# Binder side chains against a DUF892 family protein: a round-by-round reading

The target is the DUF892 family protein from Escherichia coli.

Target sequence: MMSLWDALRMNMMISYQELVRTFLSGYVFEQFEIACYTSLLAAAKNAGDTASIPTIEAILNEEKQMADWLIQNIPQTTEKFLIRSETDGVEAKK

Starting binder, the first template: SSPDSKKDALRRQLRIIAELGLVEFSRFIKVASDTVDNPPFDDITEEIKEMVEEYVKSIDELDAQEALEMKVDIQKLITQFFKIIIEAAQN

The structures here are computed models, and each change in binding was likewise predicted, never measured.

## Helix 3 beside the target's glutamates

Round 1 made two mutations in the binder, Glu24Val on helix 1 and Thr79Asp on helix 3. Together they were predicted to be harmful, so the template did not change. Thr79 had hydrogen-bonded to the target's Glu62 and rested on its Met66. Asp79 still met Met66, but it brought a negative charge close to the target's Glu30, Glu62 and Glu63. Repulsion between like charges is the likely problem. Val24 kept the old contact with the target's Phe32 and added Phe29, though its own effect can't be separated out.

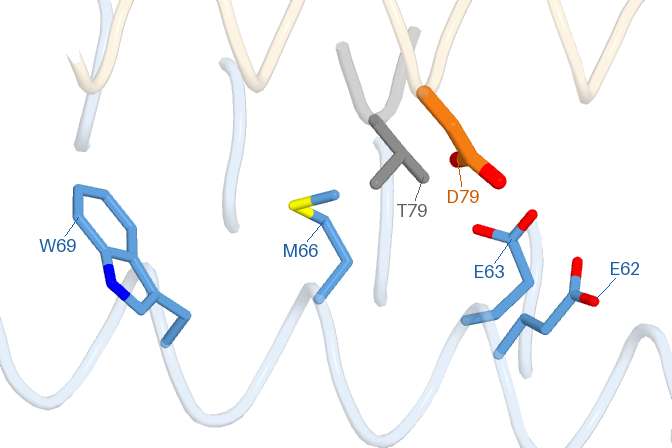
Close-up of Thr79Asp, with the old side chain in gray, the new one in orange and the target's Glu62, Glu63, Met66 and Trp69 in blue. These views use one predicted model apiece and draw its polar contacts as dashes; the text follows the consensus of the predictions, so the two can differ.

Round 2 combined Lys7Met on helix 1 with Lys71Val and Ile84Arg on helix 3. This trio was predicted to bind far more weakly than the template, and it was dropped. Lys71 had formed salt bridges with the target's Glu33 and Glu63 while lying against Tyr37 and Ile59. Val71 kept only Tyr37. Losing the positive charge between two acids probably hurt. Ile84Arg may share the blame, since it traded contacts with the target's Leu4 and Leu8 for one with Trp5. Residue 7 made only a glancing contact with Ala47 both before and after.

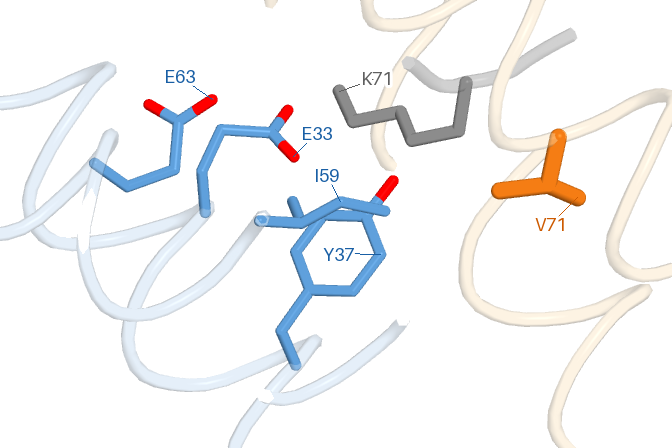
Close-up of Lys71Val near the target's Glu33, Tyr37, Ile59 and Glu63.

## Leu40 and the apolar contacts along the helices

Round 3 changed three apolar binder residues: Leu14Val on helix 1, and Ile78Leu and Phe82Asn on helix 3. The result was a much poorer predicted binder, and the template stood. Leu14 had rested on the target's Leu40, Ile78 on Phe29, and Phe82 on Gly26, Met66 and Leu70. The variant could not be placed reliably on the target, so its new contacts can't be read. Asparagine is much smaller than phenylalanine, and a gap beside Met66 and Leu70 is one possible cause.

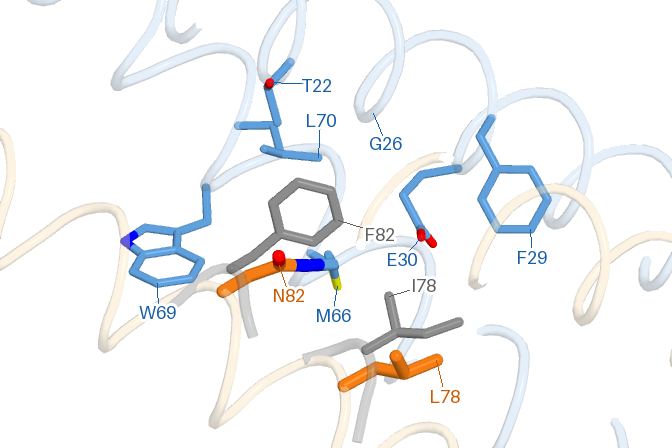
Close-up of Phe82Asn and Ile78Leu near the target's Thr22, Gly26, Phe29, Glu30, Met66, Trp69 and Leu70.

Round 4 paired Leu14Val with Phe41Val, the latter on the short helix 2. The pair came out behind in the prediction, by a plain margin, and was not kept. Val14 still reached the target's Leu40. Val41, however, lost the contact that Phe41 had made with the target's Leu8, probably because valine is so much smaller. Contacts from the binder's Gln13, Phe28 and Val31 also thinned out, so the loss wasn't confined to one site.

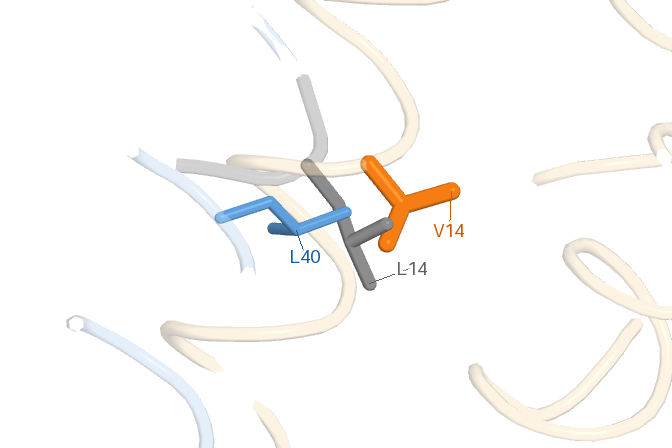
Close-up of Leu14Val near the target's Leu40.

## The middle of helix 1 and the loop after it

Round 5 introduced Arg27Pro within helix 1 and Asp37Ala in the loop that follows. The combination was predicted to be very harmful, leaving the template as it was. Neither original residue did much at the interface: Arg27 brushed the target's Ser25 and Asp37 brushed Asn11. The model gave no dependable placement for the variant. Proline is a poor fit inside a helix, so the damage may well have been to the binder's own shape.

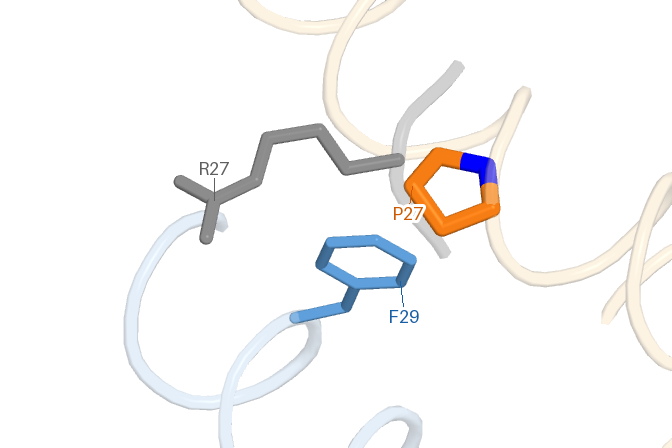
Close-up of Arg27Pro near the target's Phe29.

Round 6 tried Glu24Asp and Arg27Lys on helix 1 with Asn91Tyr at the binder's last residue. Its predicted binding was far weaker, and none of the three was carried forward. Asp24 stayed against the target's Phe32, just as Glu24 had. Lys27 lost the faint touch on Ser25, and Tyr91 swapped a faint touch on Lys80 for one on Tyr16. The binder's Gln13 also lost Ala43. These small shifts don't explain such a large drop.

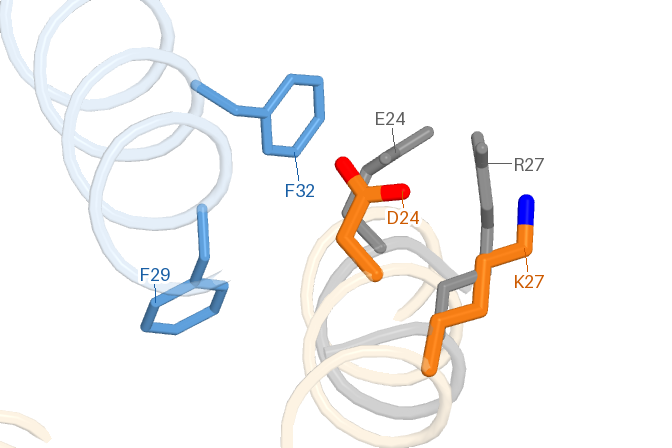
Close-up of Glu24Asp and Arg27Lys near the target's Phe29 and Phe32.

## Helix 1 from Cys36 to Ser25

Round 7 placed three mutations on helix 1: Ile17Tyr, Gly21Val and Val31Gln. In the prediction this design fell far behind the template, which was retained. On paper the local contacts looked good. Tyr17 kept the target's Cys36 and Leu40 and gained a hydrogen bond to Ser39, though it lost Tyr37. Val21 settled on Phe29 and Glu33, where glycine had only grazed them. Gln31 hydrogen-bonded to Ser25 and to the backbone of Arg21. Elsewhere, the binder's Leu10, Gln13 and Phe28 each lost a contact. The bulkier side chains at 17 and 21 may have disturbed the fit of the helix, but that is only an inference.

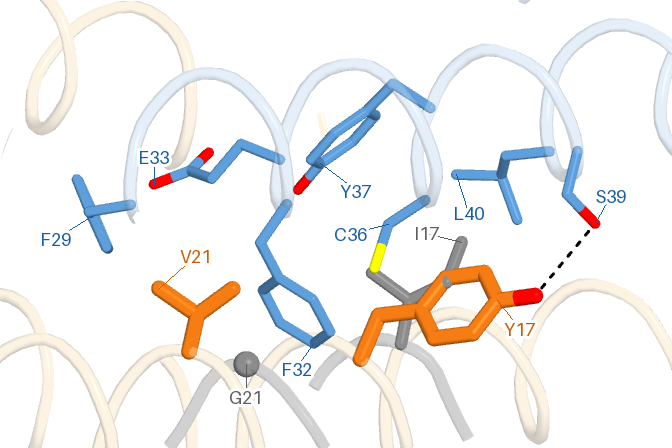
Close-up of Ile17Tyr and Gly21Val near the target's Phe29, Phe32, Glu33, Cys36, Tyr37, Ser39 and Leu40.

Round 8 joined Phe28Tyr on helix 1 to Lys83Thr and Glu87Trp on helix 3. The three were predicted to be strongly harmful as a set, so the next round began from the same template. Tyr28 held all of Phe28's contacts, with the target's Ser25, Gly26 and Phe29. Thr83, a shorter side chain than lysine, lost Trp69 and only skimmed Met66. Trp87 moved from Trp5 to Leu8. Contacts from the binder's Gln13, Ile17 and Leu68 were lost too, yet nothing here clearly accounts for the size of the fall.

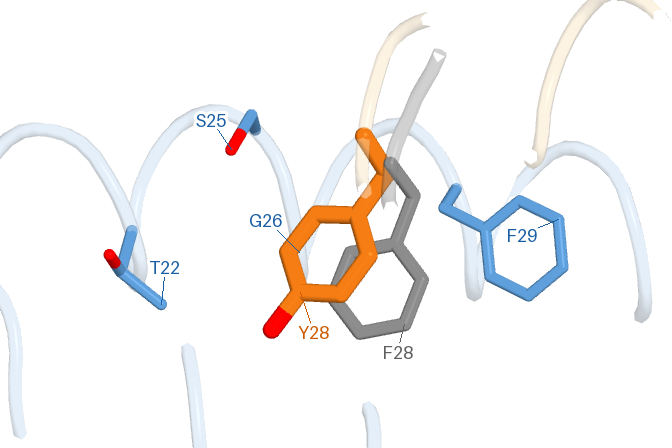
Close-up of Phe28Tyr near the target's Thr22, Ser25, Gly26 and Phe29.

## Phe32, Thr55 and the edges of the interface

Round 9 combined Glu24Lys on helix 1 with Ala64Asp on helix 3. It was a far poorer predicted binder than the template and was set aside. Glu24 had leaned on the target's Phe32, while Ala64 had lightly touched Asp49 and Ser52. The variant's position on the target was too uncertain to read contacts from. An aspartate at 64 would bring a second negative charge near the target's Asp49, which is a plausible drawback.

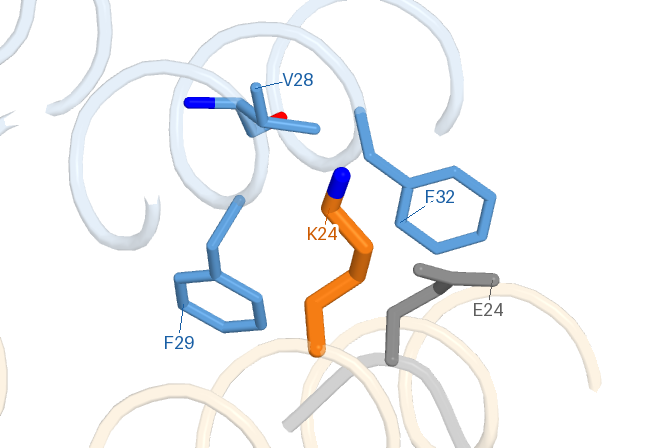
Close-up of Glu24Lys, laid onto the earlier design's pose, near the target's Val28, Phe29 and Phe32.

Round 10 tested Phe25Leu on helix 1 and Gln65Tyr on helix 3. The pair was predicted to bind much more weakly, and the template was kept. Leu25 still met the target's Phe29. Gln65 had hydrogen-bonded to the target's Thr55, whereas Tyr65 found no lasting contact at all, perhaps because its large ring fits poorly there. The binder's Thr79 also lost its hydrogen bond to Glu62.

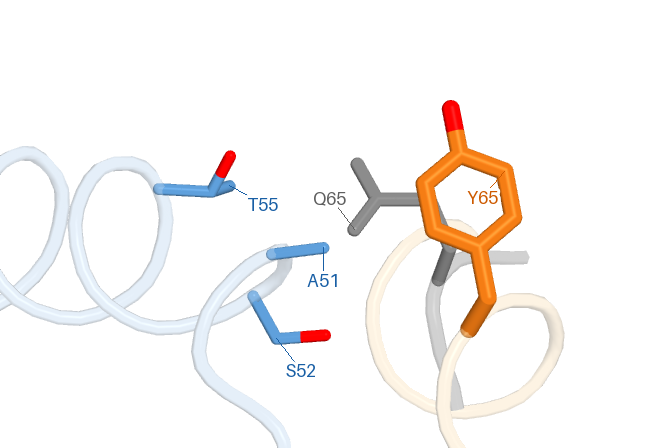
Close-up of Gln65Tyr near the target's Ala51, Ser52 and Thr55.

Round 11 brought in Lys7Tyr and Glu24Arg on helix 1 and Ile78Lys on helix 3. The outcome was a large predicted loss, with nothing carried forward. Before the change, Lys7 had barely met the target's Ala47, Glu24 had rested on Phe32 and Ile78 on Phe29. No trustworthy pose came out for the new design. A charged lysine is a doubtful replacement for isoleucine against Phe29, but the three mutations weren't tested apart.

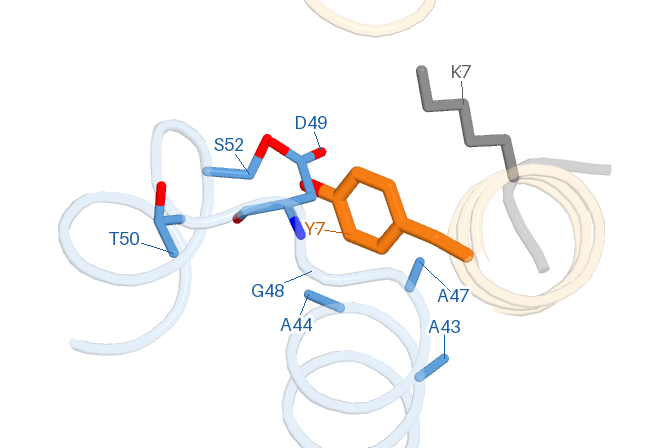
Close-up of Lys7Tyr, laid onto the earlier design's pose, near the target's Ala43, Ala44, Ala47, Gly48, Asp49, Thr50 and Ser52.

## Leu10 and Leu68 around Ile56

Round 12 changed Lys6Leu near the start of helix 1 and Leu68Gln on helix 3. The two together were predicted to be severely harmful, and the template survived again. Lys6 had lain along the target's Asn46 and Ala47. Leu68 had covered Ser52, Thr55 and Ile56. The variant's placement was unreliable, so what replaced those contacts is unknown. Polar glutamine probably suits Ile56 less well than leucine does.

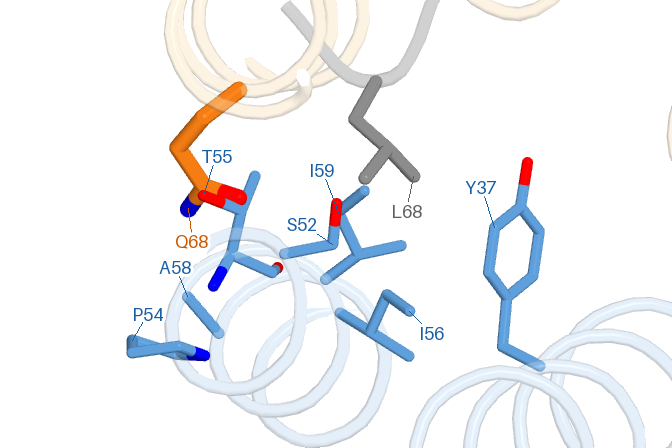
Close-up of Leu68Gln, laid onto the earlier design's pose, near the target's Tyr37, Ser52, Pro54, Thr55, Ile56, Ala58 and Ile59.

Round 13 used Leu10Phe and Val31Ala on helix 1 plus Leu68Lys on helix 3. This version came out far behind in the prediction and was discarded. Leu10 had touched the target's Leu40, Ala43, Ala44, Ala47 and Asp49, and Val31 had touched Arg21 and Ser25. Once more the model settled on no clear arrangement. Lys68 would set a charge beside Ile56, a likely cost, though Leu10Phe and Val31Ala can't be cleared by this round.

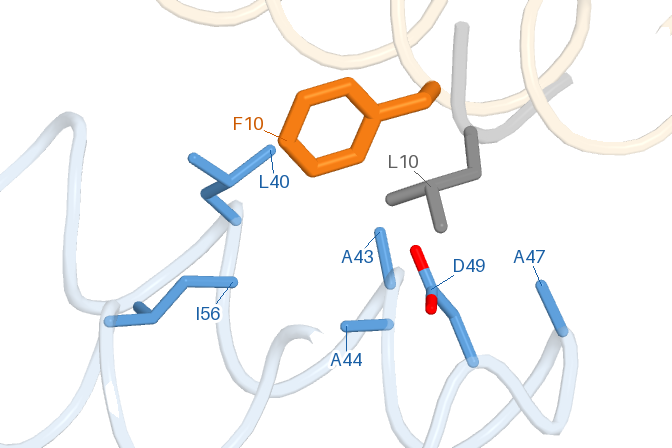
Close-up of Leu10Phe near the target's Leu40, Ala43, Ala44, Ala47, Asp49 and Ile56.

## Gln75 and Lys71 facing Glu33, Tyr37 and Glu63

Round 14 mutated Glu24Ala on helix 1 and Gln75Asp on helix 3. The pair was predicted to be very harmful, and the template remained in place. Ala24 kept its contact with the target's Phe32. Gln75 had hydrogen-bonded to the target's Glu30 and Glu63. Asp75 made a hydrogen bond to Tyr37 instead, but it sat near Glu33 and Glu63 with the same negative charge. That repulsion probably outweighed the new bond. The binder's Thr35 also lost its hydrogen bond to the backbone of Glu18.

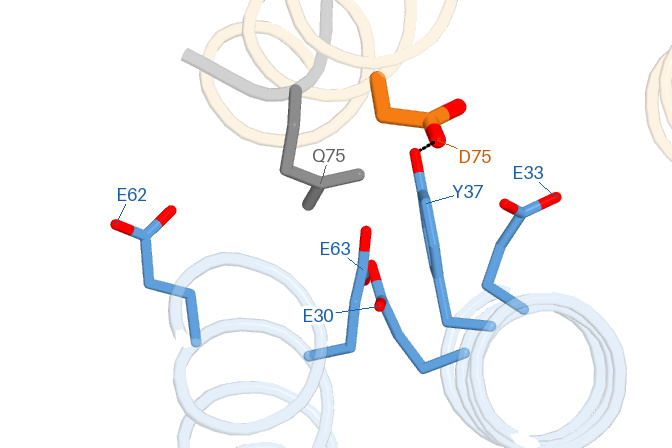
Close-up of Gln75Asp near the target's Glu30, Glu33, Tyr37, Glu62 and Glu63.

Round 15 paired Glu24Gln on helix 1 with Lys71Arg on helix 3. This design was predicted to bind more tightly, by a plain margin, and it became the new template. Arg71 preserved both salt bridges, to the target's Glu33 and Glu63, and added a hydrogen bond to Tyr37 while still lying on Ile59. Keeping the positive charge and gaining that bond likely helped. Gln24 lost steady contact with Phe32, so its part in the gain is unclear. Leu10 and Gln13 gave up some contacts, while Leu14 picked up Tyr37.

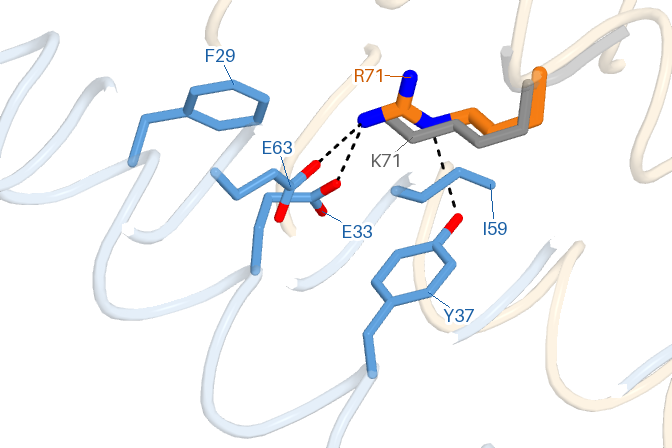
Close-up of Lys71Arg near the target's Phe29, Glu33, Tyr37, Ile59 and Glu63.

## Gln13, Phe28 and Phe82 across both long helices

Round 16 added Gln13Val on helix 1 and Phe82Gln and Glu87Ala on helix 3. The trio was predicted to be harmless, with no real change either way, so it was not adopted. Gln82 gave up the target's Gly26 and Leu70 but kept Met66, met Phe29 and hydrogen-bonded to Glu30. That bond may have offset the lost apolar contact. Val13 kept Leu40 and added Ala43, and residue 87 had no steady contact before or after. The whole pose also shifted, which blurs any site-by-site account.

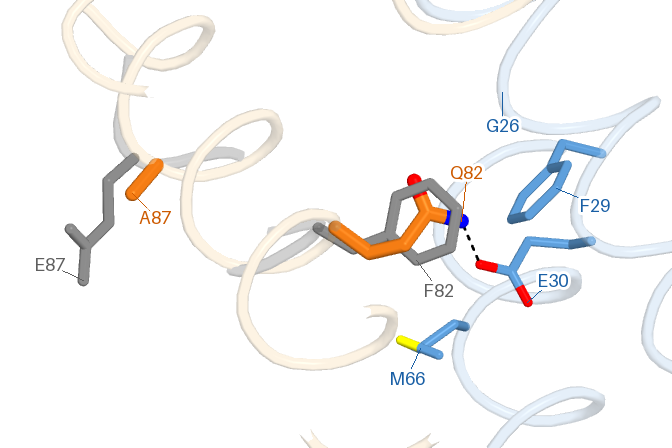
Close-up of Phe82Gln and Glu87Ala, with the old binder laid onto the new pose, near the target's Gly26, Phe29, Glu30 and Met66.

Round 17 kept Gln13Val in the mix and added Phe28Leu on helix 1 and Leu68Ile on helix 3. It was predicted to be much worse than the template, which went forward untouched. Phe28 had covered the target's Arg21, Thr22 and Ser25, and the smaller Leu28 met only Phe29. Ile68 held Ile56 and reached Leu40 but lost Ser52 and Thr55. Less coverage at 28 and 68 is a reasonable suspicion. Val13 made good contacts again and had been tolerated in the previous round's company.

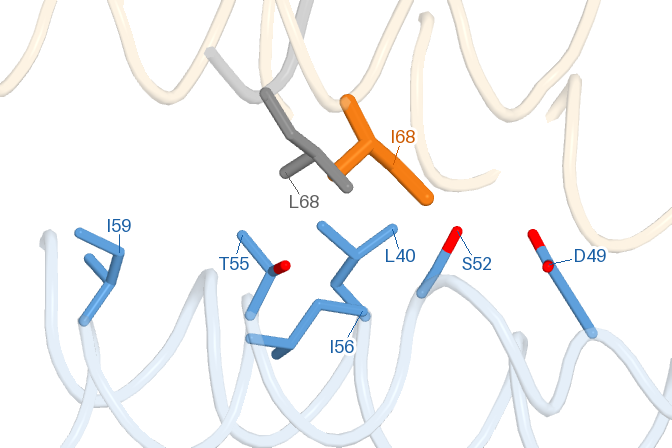
Close-up of Leu68Ile near the target's Leu40, Asp49, Ser52, Thr55, Ile56 and Ile59.

Round 18 tried larger rings on helix 1, Leu10Phe and Phe28Trp, along with Gln90Ile near the end of helix 3. In the prediction it ran level with the template and did not replace it. Phe10 spread over the target's Leu40, Ala43, Ala44, Asp49 and Ile56, more than Leu10 had covered. Trp28 kept all of Phe28's contacts, and residue 90 kept its backbone hydrogen bond to Lys80. Losses by the binder's Leu14, Leu22 and Phe25 may have cancelled the gains.

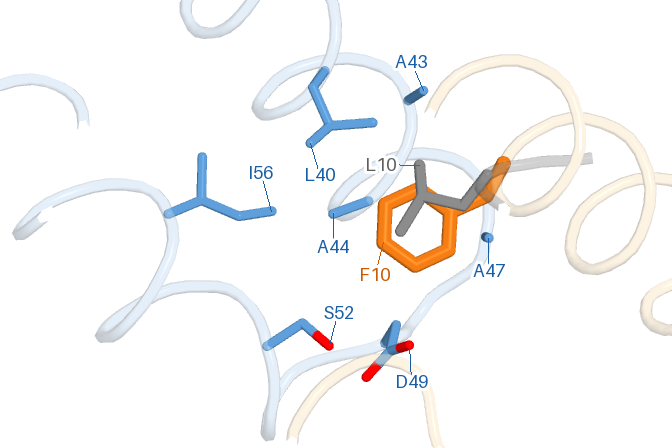
Close-up of Leu10Phe near the target's Leu40, Ala43, Ala44, Ala47, Asp49, Ser52 and Ile56.

## Helix 3 along Glu62 and Glu63

Round 19 made three mutations on helix 3: Gln75Ser, Lys76Arg and Thr79Lys. Together they gave a plainly better predicted binder, and all three entered the template. Lys79 formed salt bridges with the target's Glu62 and Glu63 and kept Met66. Arg76 made a salt bridge with Glu62, where Lys76 had no steady contact. Ser75 hydrogen-bonded to Glu33 and Tyr37. Positive charge facing acidic residues is the likely theme, although the pose shifted and the three were never separated.

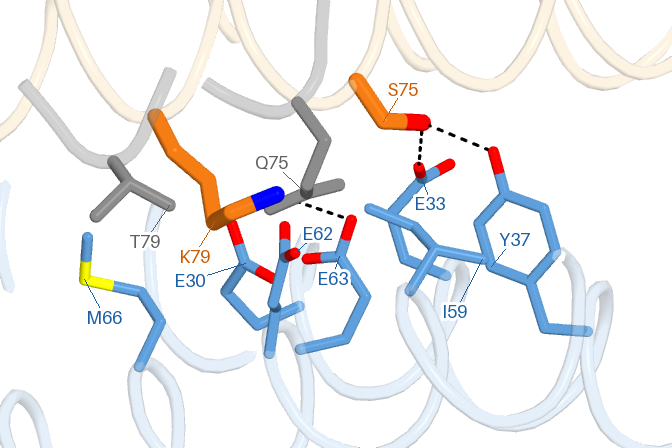
Close-up of Gln75Ser and Thr79Lys near the target's Glu30, Glu33, Tyr37, Ile59, Glu62, Glu63 and Met66.

## The complete interface

The round 19 design was the best predicted binder overall, plainly ahead of the start. It carries Glu24Gln, Lys71Arg, Gln75Ser, Lys76Arg and Thr79Lys.

Final binder: SSPDSKKDALRRQLRIIAELGLVQFSRFIKVASDTVDNPPFDDITEEIKEMVEEYVKSIDELDAQEALEMRVDISRLIKQFFKIIIEAAQN

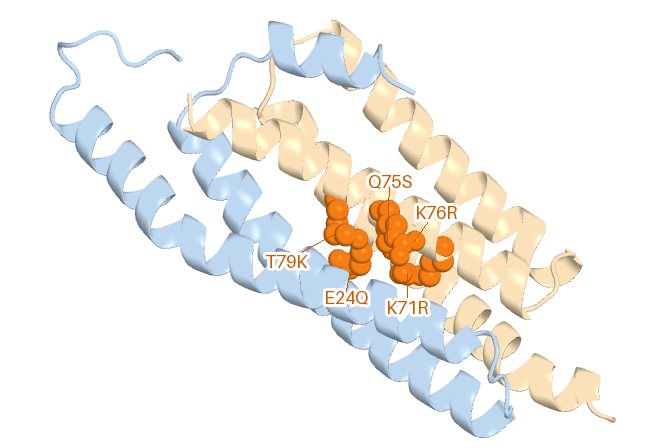
The whole final complex, with the target in pale blue, the binder in pale orange and the side chains that differ from the start as orange spheres.

## What this target wants from a binder

The predictions favored positive charge on helix 3 facing the target's Glu33, Glu62 and Glu63. Arginine at 71 and 76 and lysine at 79 were all in designs that gained. Valine at 71 and aspartate at 79 were in designs that lost. At 75, serine appeared in a gain and aspartate in a large loss, so a small, uncharged polar residue looks safer than an acid. Each of these came with partners, so the pattern is firmer than any single mutation.

The predictions also favored keeping the apolar surface. Leu68 belongs against Ser52, Thr55 and Ile56: glutamine, lysine and isoleucine there all sat in heavily losing sets. Position 28 wants a large aromatic. Tryptophan was tolerated, leucine was in a losing set, and tyrosine's loss remains unexplained. Leu14 and Ile78 are best left alone, as every set that changed them lost. Position 10 can probably take phenylalanine, given its harmless showing in one set. Position 82 is less strict than it looks, since glutamine was tolerated where asparagine was in a losing set.

Position 24 is the least understood. Only glutamine appeared in a gain, while valine, aspartate, lysine, arginine and alanine all appeared in losses, and the contacts don't say why. Above all, the predictions advise against adding acids near the target's glutamates, placing charge against Phe29 or Ile56, or putting proline inside helix 1.